Q: What is the target?

A: A NUDIX domain-containing protein from a Patescibacteria bacterium, possibly just one domain of it.

Q: The target sequence is MRYRISCGVIPVHRDKNNTFRFLLVQGHGDFWGFPKGHKKKHETHQQTAERELLEETGISCDRYLKNTFFTERYRIHKKKGTDIIKKVLYLVGCTSDTQVTLQTTELKSYGWFTLTEARKKLIENRADMLQEVAHILKEDS

The starting binder, a 79-residue minibinder, is QLQALAPDIAKEVTDEDDFKFVFKSSTMVILLIKSDDDNDVFLELTQSGNIIDVYLIIRSKNGGGASETRELIATVELL

Structure prediction before any mutation:
Amino acid sequence: MRYRISCGVIPVHRDKNNTFRFLLVQGHGDFWGFPKGHKKKHETHQQTAERELLEETGISCDRYLKNTFFTERYRIHKKKGTDIIKKVLYLVGCTSDTQVTLQTTELKSYGWFTLTEARKKLIENRADMLQEVAHILKEDS
Amino acid sequence: QLQALAPDIAKEVTDEDDFKFVFKSSTMVILLIKSDDDNDVFLELTQSGNIIDVYLIIRSKNGGGASETRELIATVELL
């Protein structure tokens, strides 16, 4: 059994009207998600997430929510070779800087969306993650 | 969900990371992963429930008639 780990960030911004906005990126296949990439052996999960966020979008978050993360998992049963467990870990990061410099070799578009707007663009499991983030952020205020 | 996962699955199953979507639906994705003078090589991802079957398709350009092989190379279980 072999593990492949990617780490990413759900970036959050509180606008002047106290409304949360979330950074979504659009990659191959025209689908929306969060910035992420492969973990390096020498990195922690947070180091990977921060590095990939910076590389893909130019964003560095001011702080990260404690004890808050989300995962995606699937298992690949290969006919030849070792089975793989793929995991993606998402942290939630808050930023006052919304200026994006997009890595166009990996991504084709981005946007800062409200919860309602973002949920319409995301596949169901990612939309559910964002709803939970919004719930957590309300309880922290 | 299949279309959003297809590039990542293809990368984990093959060593290729430069794909072109040839076909996209809710239950099937076909990626062109390699093309040369002799063959086109595709990856077909087909979802039924929480299972995604991954087929390697090699389509010969030099054979008479429609010469094509289709081999199951992996199965993905969504957890």

Where is the site?

A: It centres on the target strand around Y74 and I76, with F31, I123 and the basic R4, K36 and K86 nearby. The binder meets it mainly with its first helix and last strand. No binding was measured; every structure and outcome here is a computed prediction. Each design is compared with the parent, the best so far.

Q: If the binder acquires E12→D, which way does binding move?

A: Upward, by prediction. This first-helix residue keeps its salt bridges to target R4 and K86 and gains a hydrogen bond to target Y74, although binder K24 loses its bridge to target D30. The shorter acid seems to fit this basic patch better. This design becomes the parent.

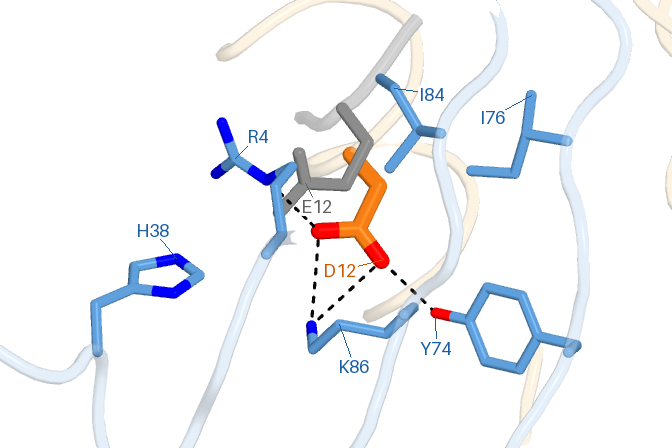
E12→D beside target R4, Y74 and K86, with the old side chain gray, the new one orange and target residues blue. Each close-up shows one of several predicted models, with close polar atoms joined by dashes; only those that persist from model to model count as bonds in the text.

Q: With A74→E + L79→D, would binding get stronger?

A: No, it is predicted to weaken sharply. In the last strand, E74 gains a salt bridge to target K78, but terminal D79 loses leucine's contact with target Y74. Losing that hydrophobic cover may outweigh the new charge pair. Neither edit is kept.

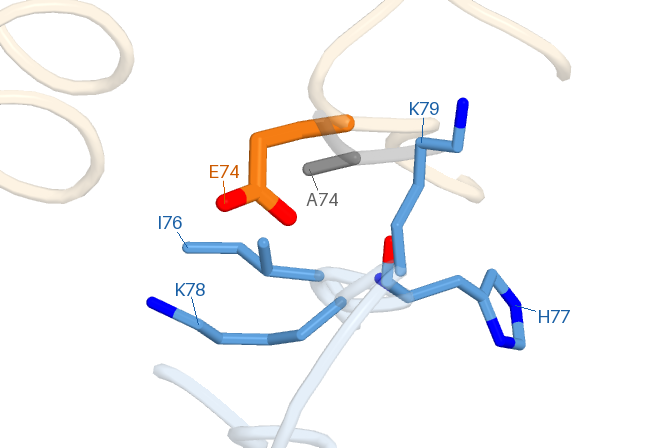
A74→E beside target I76, H77, K78 and K79.

Q: Is Q3→N + K24→L likely to be harmful?

A: No, likely beneficial, and both carry forward. In the first helix, N3 trades contact with target F31 for a hydrogen bond to the target's G29 backbone, while binder P7 settles against F31. L24, in the first strand, only grazes G29, so the hydrogen bond is the more obvious explanation.

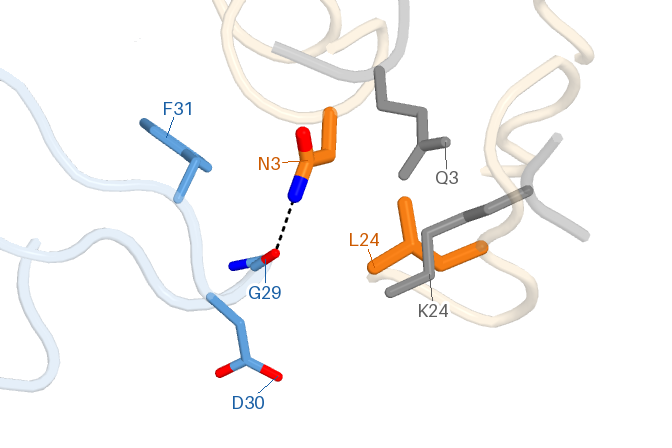
Q3→N and K24→L near target G29, D30 and F31.

Q: I only want improvements. Does N3→Q + F21→Y qualify?

A: It doesn't; predicted binding goes down. Q3 gives up the bond to target G29, and Y21, in the first strand, keeps phenylalanine's contact with G29 but loses target F31. Either loss could matter, and the parent stays.

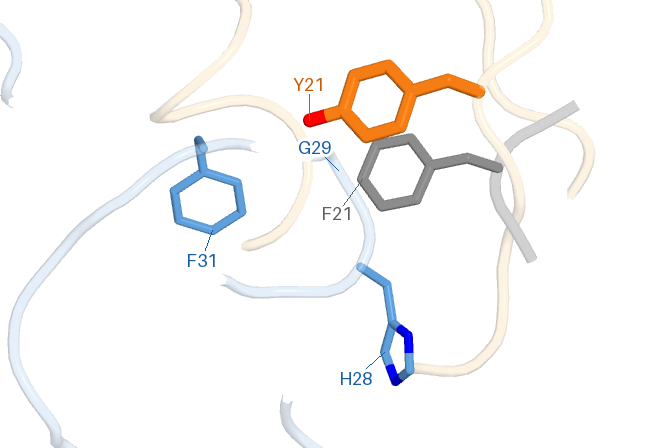
F21→Y beside target H28, G29 and F31.

Q: Does N3→Q + Q47→R help or hurt?

A: It hurts in the model and is dropped. Position 47, in the third strand, has no lasting target contact either way, while Q3 again loses the G29 bond. Two declines sharing that edit suggest asparagine has the better length for reaching the backbone.

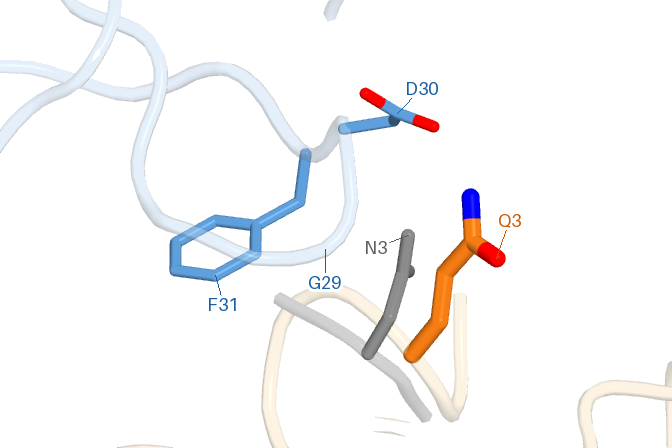
N3→Q near target G29, D30 and F31.

Q: Does A4→Y + L72→Y tend to improve or spoil binding?

A: It is predicted to spoil it badly, so the parent stands. In the first helix, A4 rests against target F31; tyrosine meets target R126 instead, and binder P7 loses F31 too. Y72, in the last strand, gains contact with target K79. Crowding at position 4 is a plausible cause.

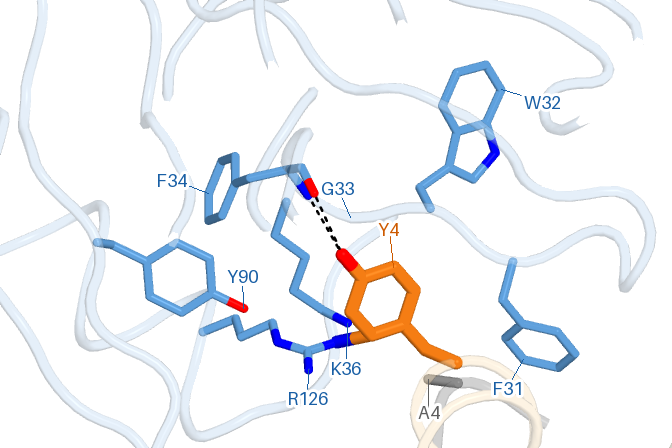
A4→Y among target F31, K36 and R126.

Q: Where does D8→S take binding?

A: Steeply downward, by prediction, and it is discarded. Serine cannot make this helix position's salt bridge to target K36. Binder N3 also loses its bond to G29 and P7 its contact with F31, suggesting that D8 positions the whole helix.

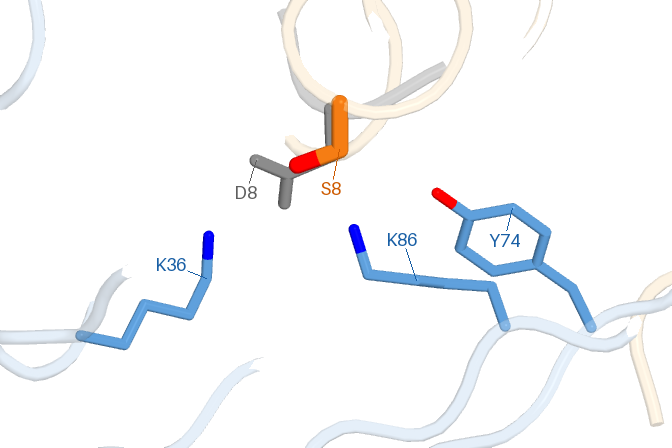
D8→S near target K36, Y74 and K86.

Q: Would Q1→R + A4→M strengthen binding?

A: No, the model has it weakening greatly, and neither is kept. At the binder's tip, R1 loses glutamine's contact with target I123. M4 leaves target F31 for I123 and R126, and the N3 bond disappears. Bulk at position 4 again looks suspect, though arginine may share the blame.

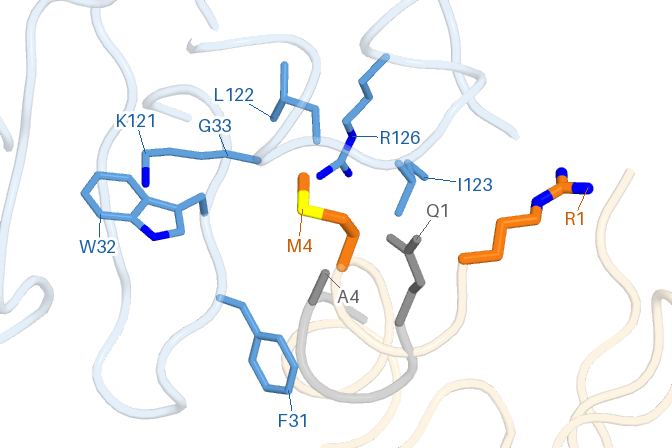
Q1→R and A4→M near target F31, I123 and R126.

Q: Is K11→L + V13→I likely to do harm?

A: No, likely neutral, so the parent is unchanged. Both lie in the first helix. L11 gives up lysine's contact with target H38 and merely brushes R4, while I13 touches target I76 just as valine does.

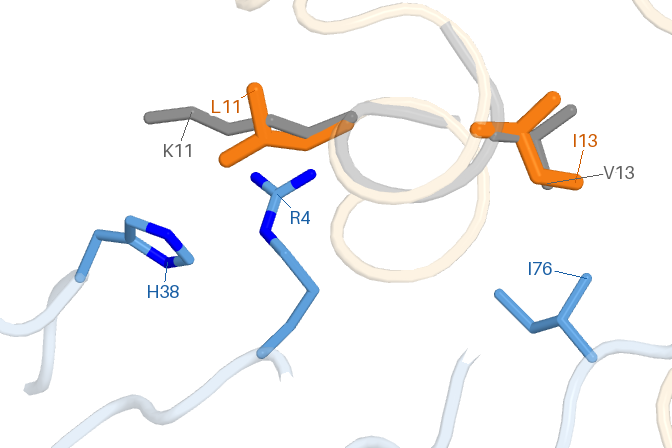
K11→L and V13→I near target R4, H38 and I76.

Q: Does Q1→Y + D8→N + K11→Y qualify as an improvement?

A: It doesn't; predicted binding falls far, and all three are dropped. The model cannot place this binder reliably, so its contacts are unknown. The parent's residues meet target I123, K36 and H38, respectively. Removing the charge that pairs with K36 is a reasonable suspect, given D8→S.

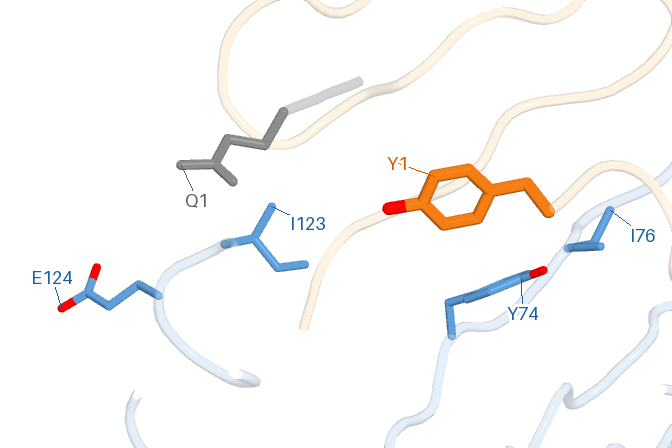
Q1→Y, overlaid on the parent's pose, near target I123 and E124.

Q: Does L5→R + V13→L + L72→D help or hurt?

A: It is predicted to help, giving a new parent. In the helix, R5 hydrogen-bonds to target N125, where leucine had no lasting contact, and L13 reaches target K78 as well as I76. D72 turns a glancing contact with target K79 into a salt bridge. Each is plausible, but none is isolated.

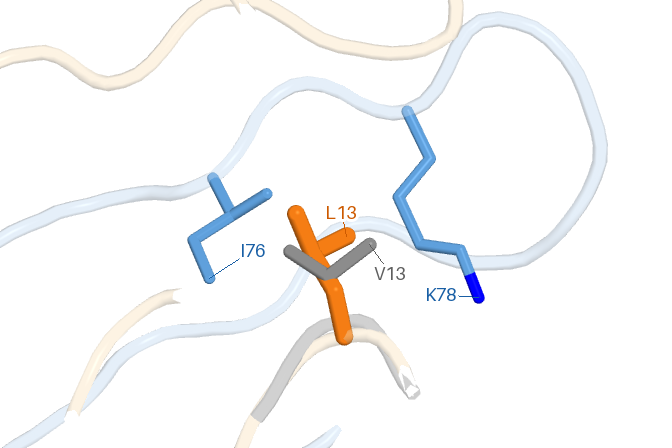
V13→L beside target I76 and K78.

Q: Does K11→Y + F19→V improve or spoil binding?

A: It improves it in the model, and both are kept. In this parent K11 only skims target R4, whereas Y11 lies against R4 and H38, as suits a broad aromatic ring. Loop position 19 stays clear of the target. Tyrosine probably supplies the gain, so the earlier setback involving K11→Y more likely came from its companions.

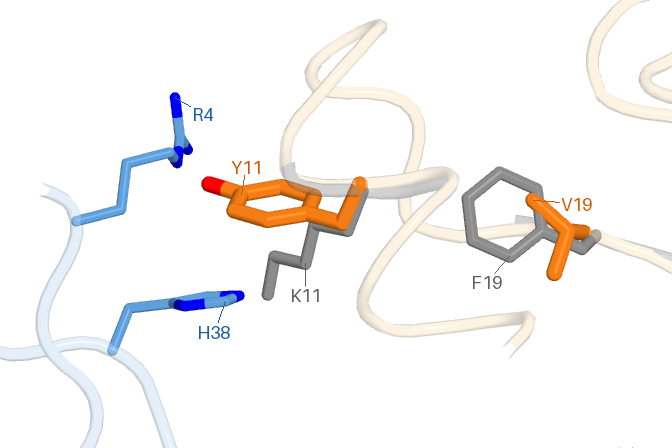
K11→Y and F19→V, with target R4 and H38.

Q: Which way does A74→Q + L79→A move binding?

A: Far downward, by prediction, and the parent remains. The binder's placement becomes too uncertain to read contacts. The parent's L79 pairs its backbone with target R73 and covers R73 and Y74, which alanine is probably too small to do. Binder position 74 changes too, so the cause is unsettled.

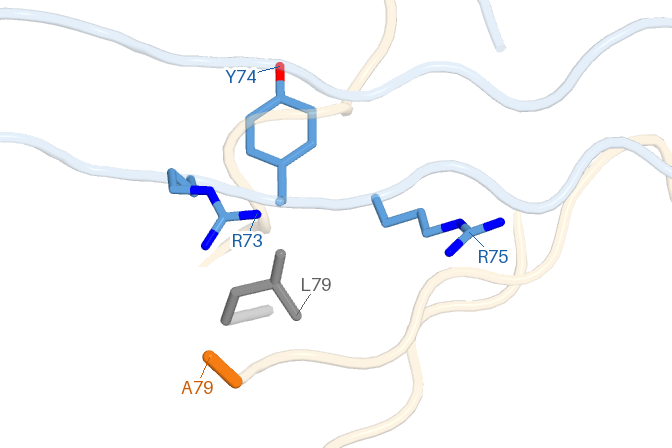
L79→A, overlaid on the parent's pose, beside target R73, Y74 and R75.

Q: Would binding be stronger with D8→E + Y11→W + D12→E?

A: No, it is expected to be much weaker, and the edits are dropped. E8 keeps target K36 and takes on K86 and Y74, while E12 loses aspartate's hydrogen bond to Y74. W11 retains target H38 but loses R4, and binder D15 loses its bridge to R4. The charges are unchanged, so side-chain size seems to matter here.

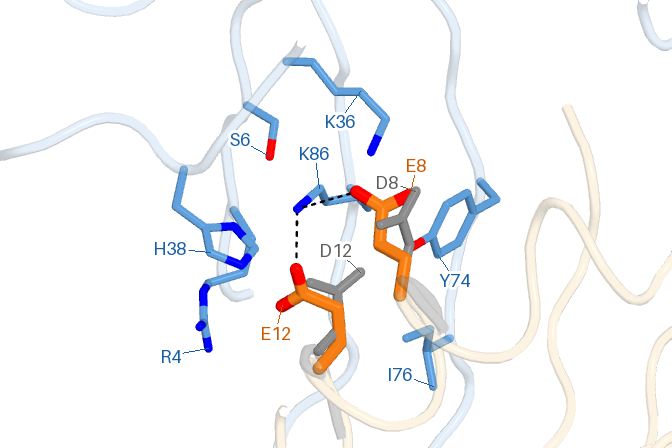
D8→E and D12→E among target R4, K36, Y74 and K86.

Q: Is L13→Q + L24→F likely to be harmful?

A: Yes, likely very harmful, so neither is kept. No dependable binding arrangement emerges. Polar glutamine may be a poor substitute for leucine against target I76 and K78, though a bulky ring at position 24, near target G29, could also interfere.

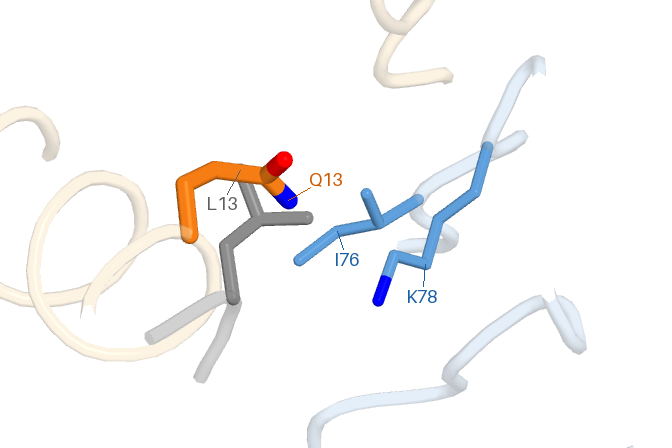
L13→Q beside target I76 and K78.

Q: Does I9→M count as an improvement?

A: It doesn't; predicted binding drops heavily, and isoleucine stays. Both residues touch target Y74, so that contact alone doesn't explain it. Elsewhere, binder Q1, N3 and Y11 lose target I123, G29 and H38, respectively. The longer, more flexible methionine may shift the helix.

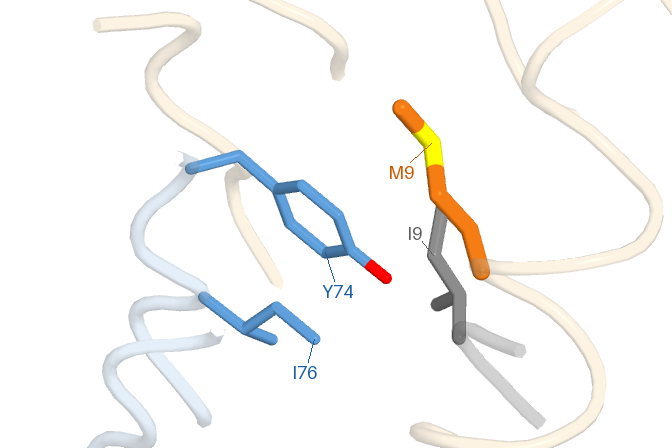
I9→M beside target Y74 and I76.

Q: Does D8→V + D72→E help or hurt?

A: It hurts greatly in the prediction and is discarded. V8 loses the salt bridge to target K36, and E72 still touches target K79 but no longer bridges to it. The N3 bond to G29 goes too. Two lost charge pairs plausibly explain the drop.

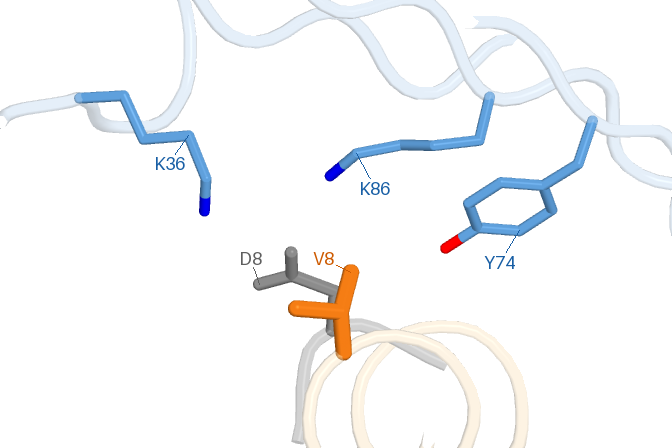
D8→V near target K36, Y74 and K86.

Q: Which design is best overall?

A: The one carrying Q3→N + L5→R + K11→Y + E12→D + V13→L + F19→V + K24→L + L72→D. It has a confidently modelled interface and is predicted to bind far better than the start.

Its sequence is QLNARAPDIAYDLTDEDDVKFVFLSSTMVILLIKSDDDNDVFLELTQSGNIIDVYLIIRSKNGGGASETREDIATVELL

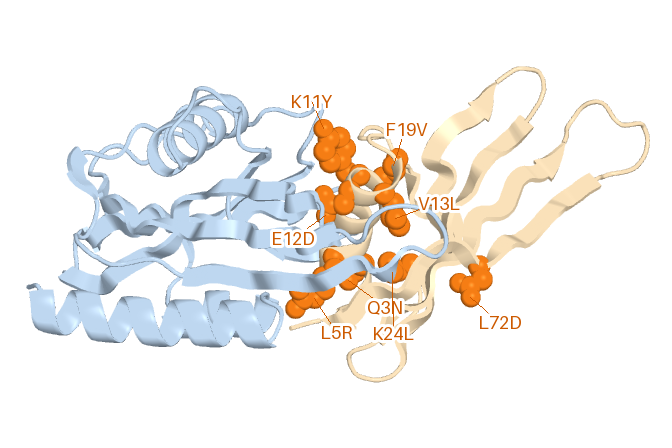
The final complex, with the target pale blue, the binder pale orange and side chains that differ from the start as orange spheres.

Q: What does this target want from a binder?

A: The predictions favor short acids facing its basic residues: binder D8 for target K36, and D12 for R4, K86 and Y74. They also favor branched, hydrophobic I9 against target Y74. Single edits support these three choices.

Combined edits suggest a small residue at binder position 4 against target F31, N3 for the G29 backbone, R5 for N125, Y11 over R4 and H38, L13 against I76 and K78, and D72 for K79. The binder's last strand pairs its backbone with the target's from R73 to K79, ending with L79 over target Y74.

The predictions argue against neutralizing D8, lengthening the acids, putting methionine at 9 or adding bulk at 4. Less certainly, they discourage a polar residue at 13 and changing binder A74 and L79 together. An added salt bridge is no guarantee of better predicted binding when the surrounding fit is lost.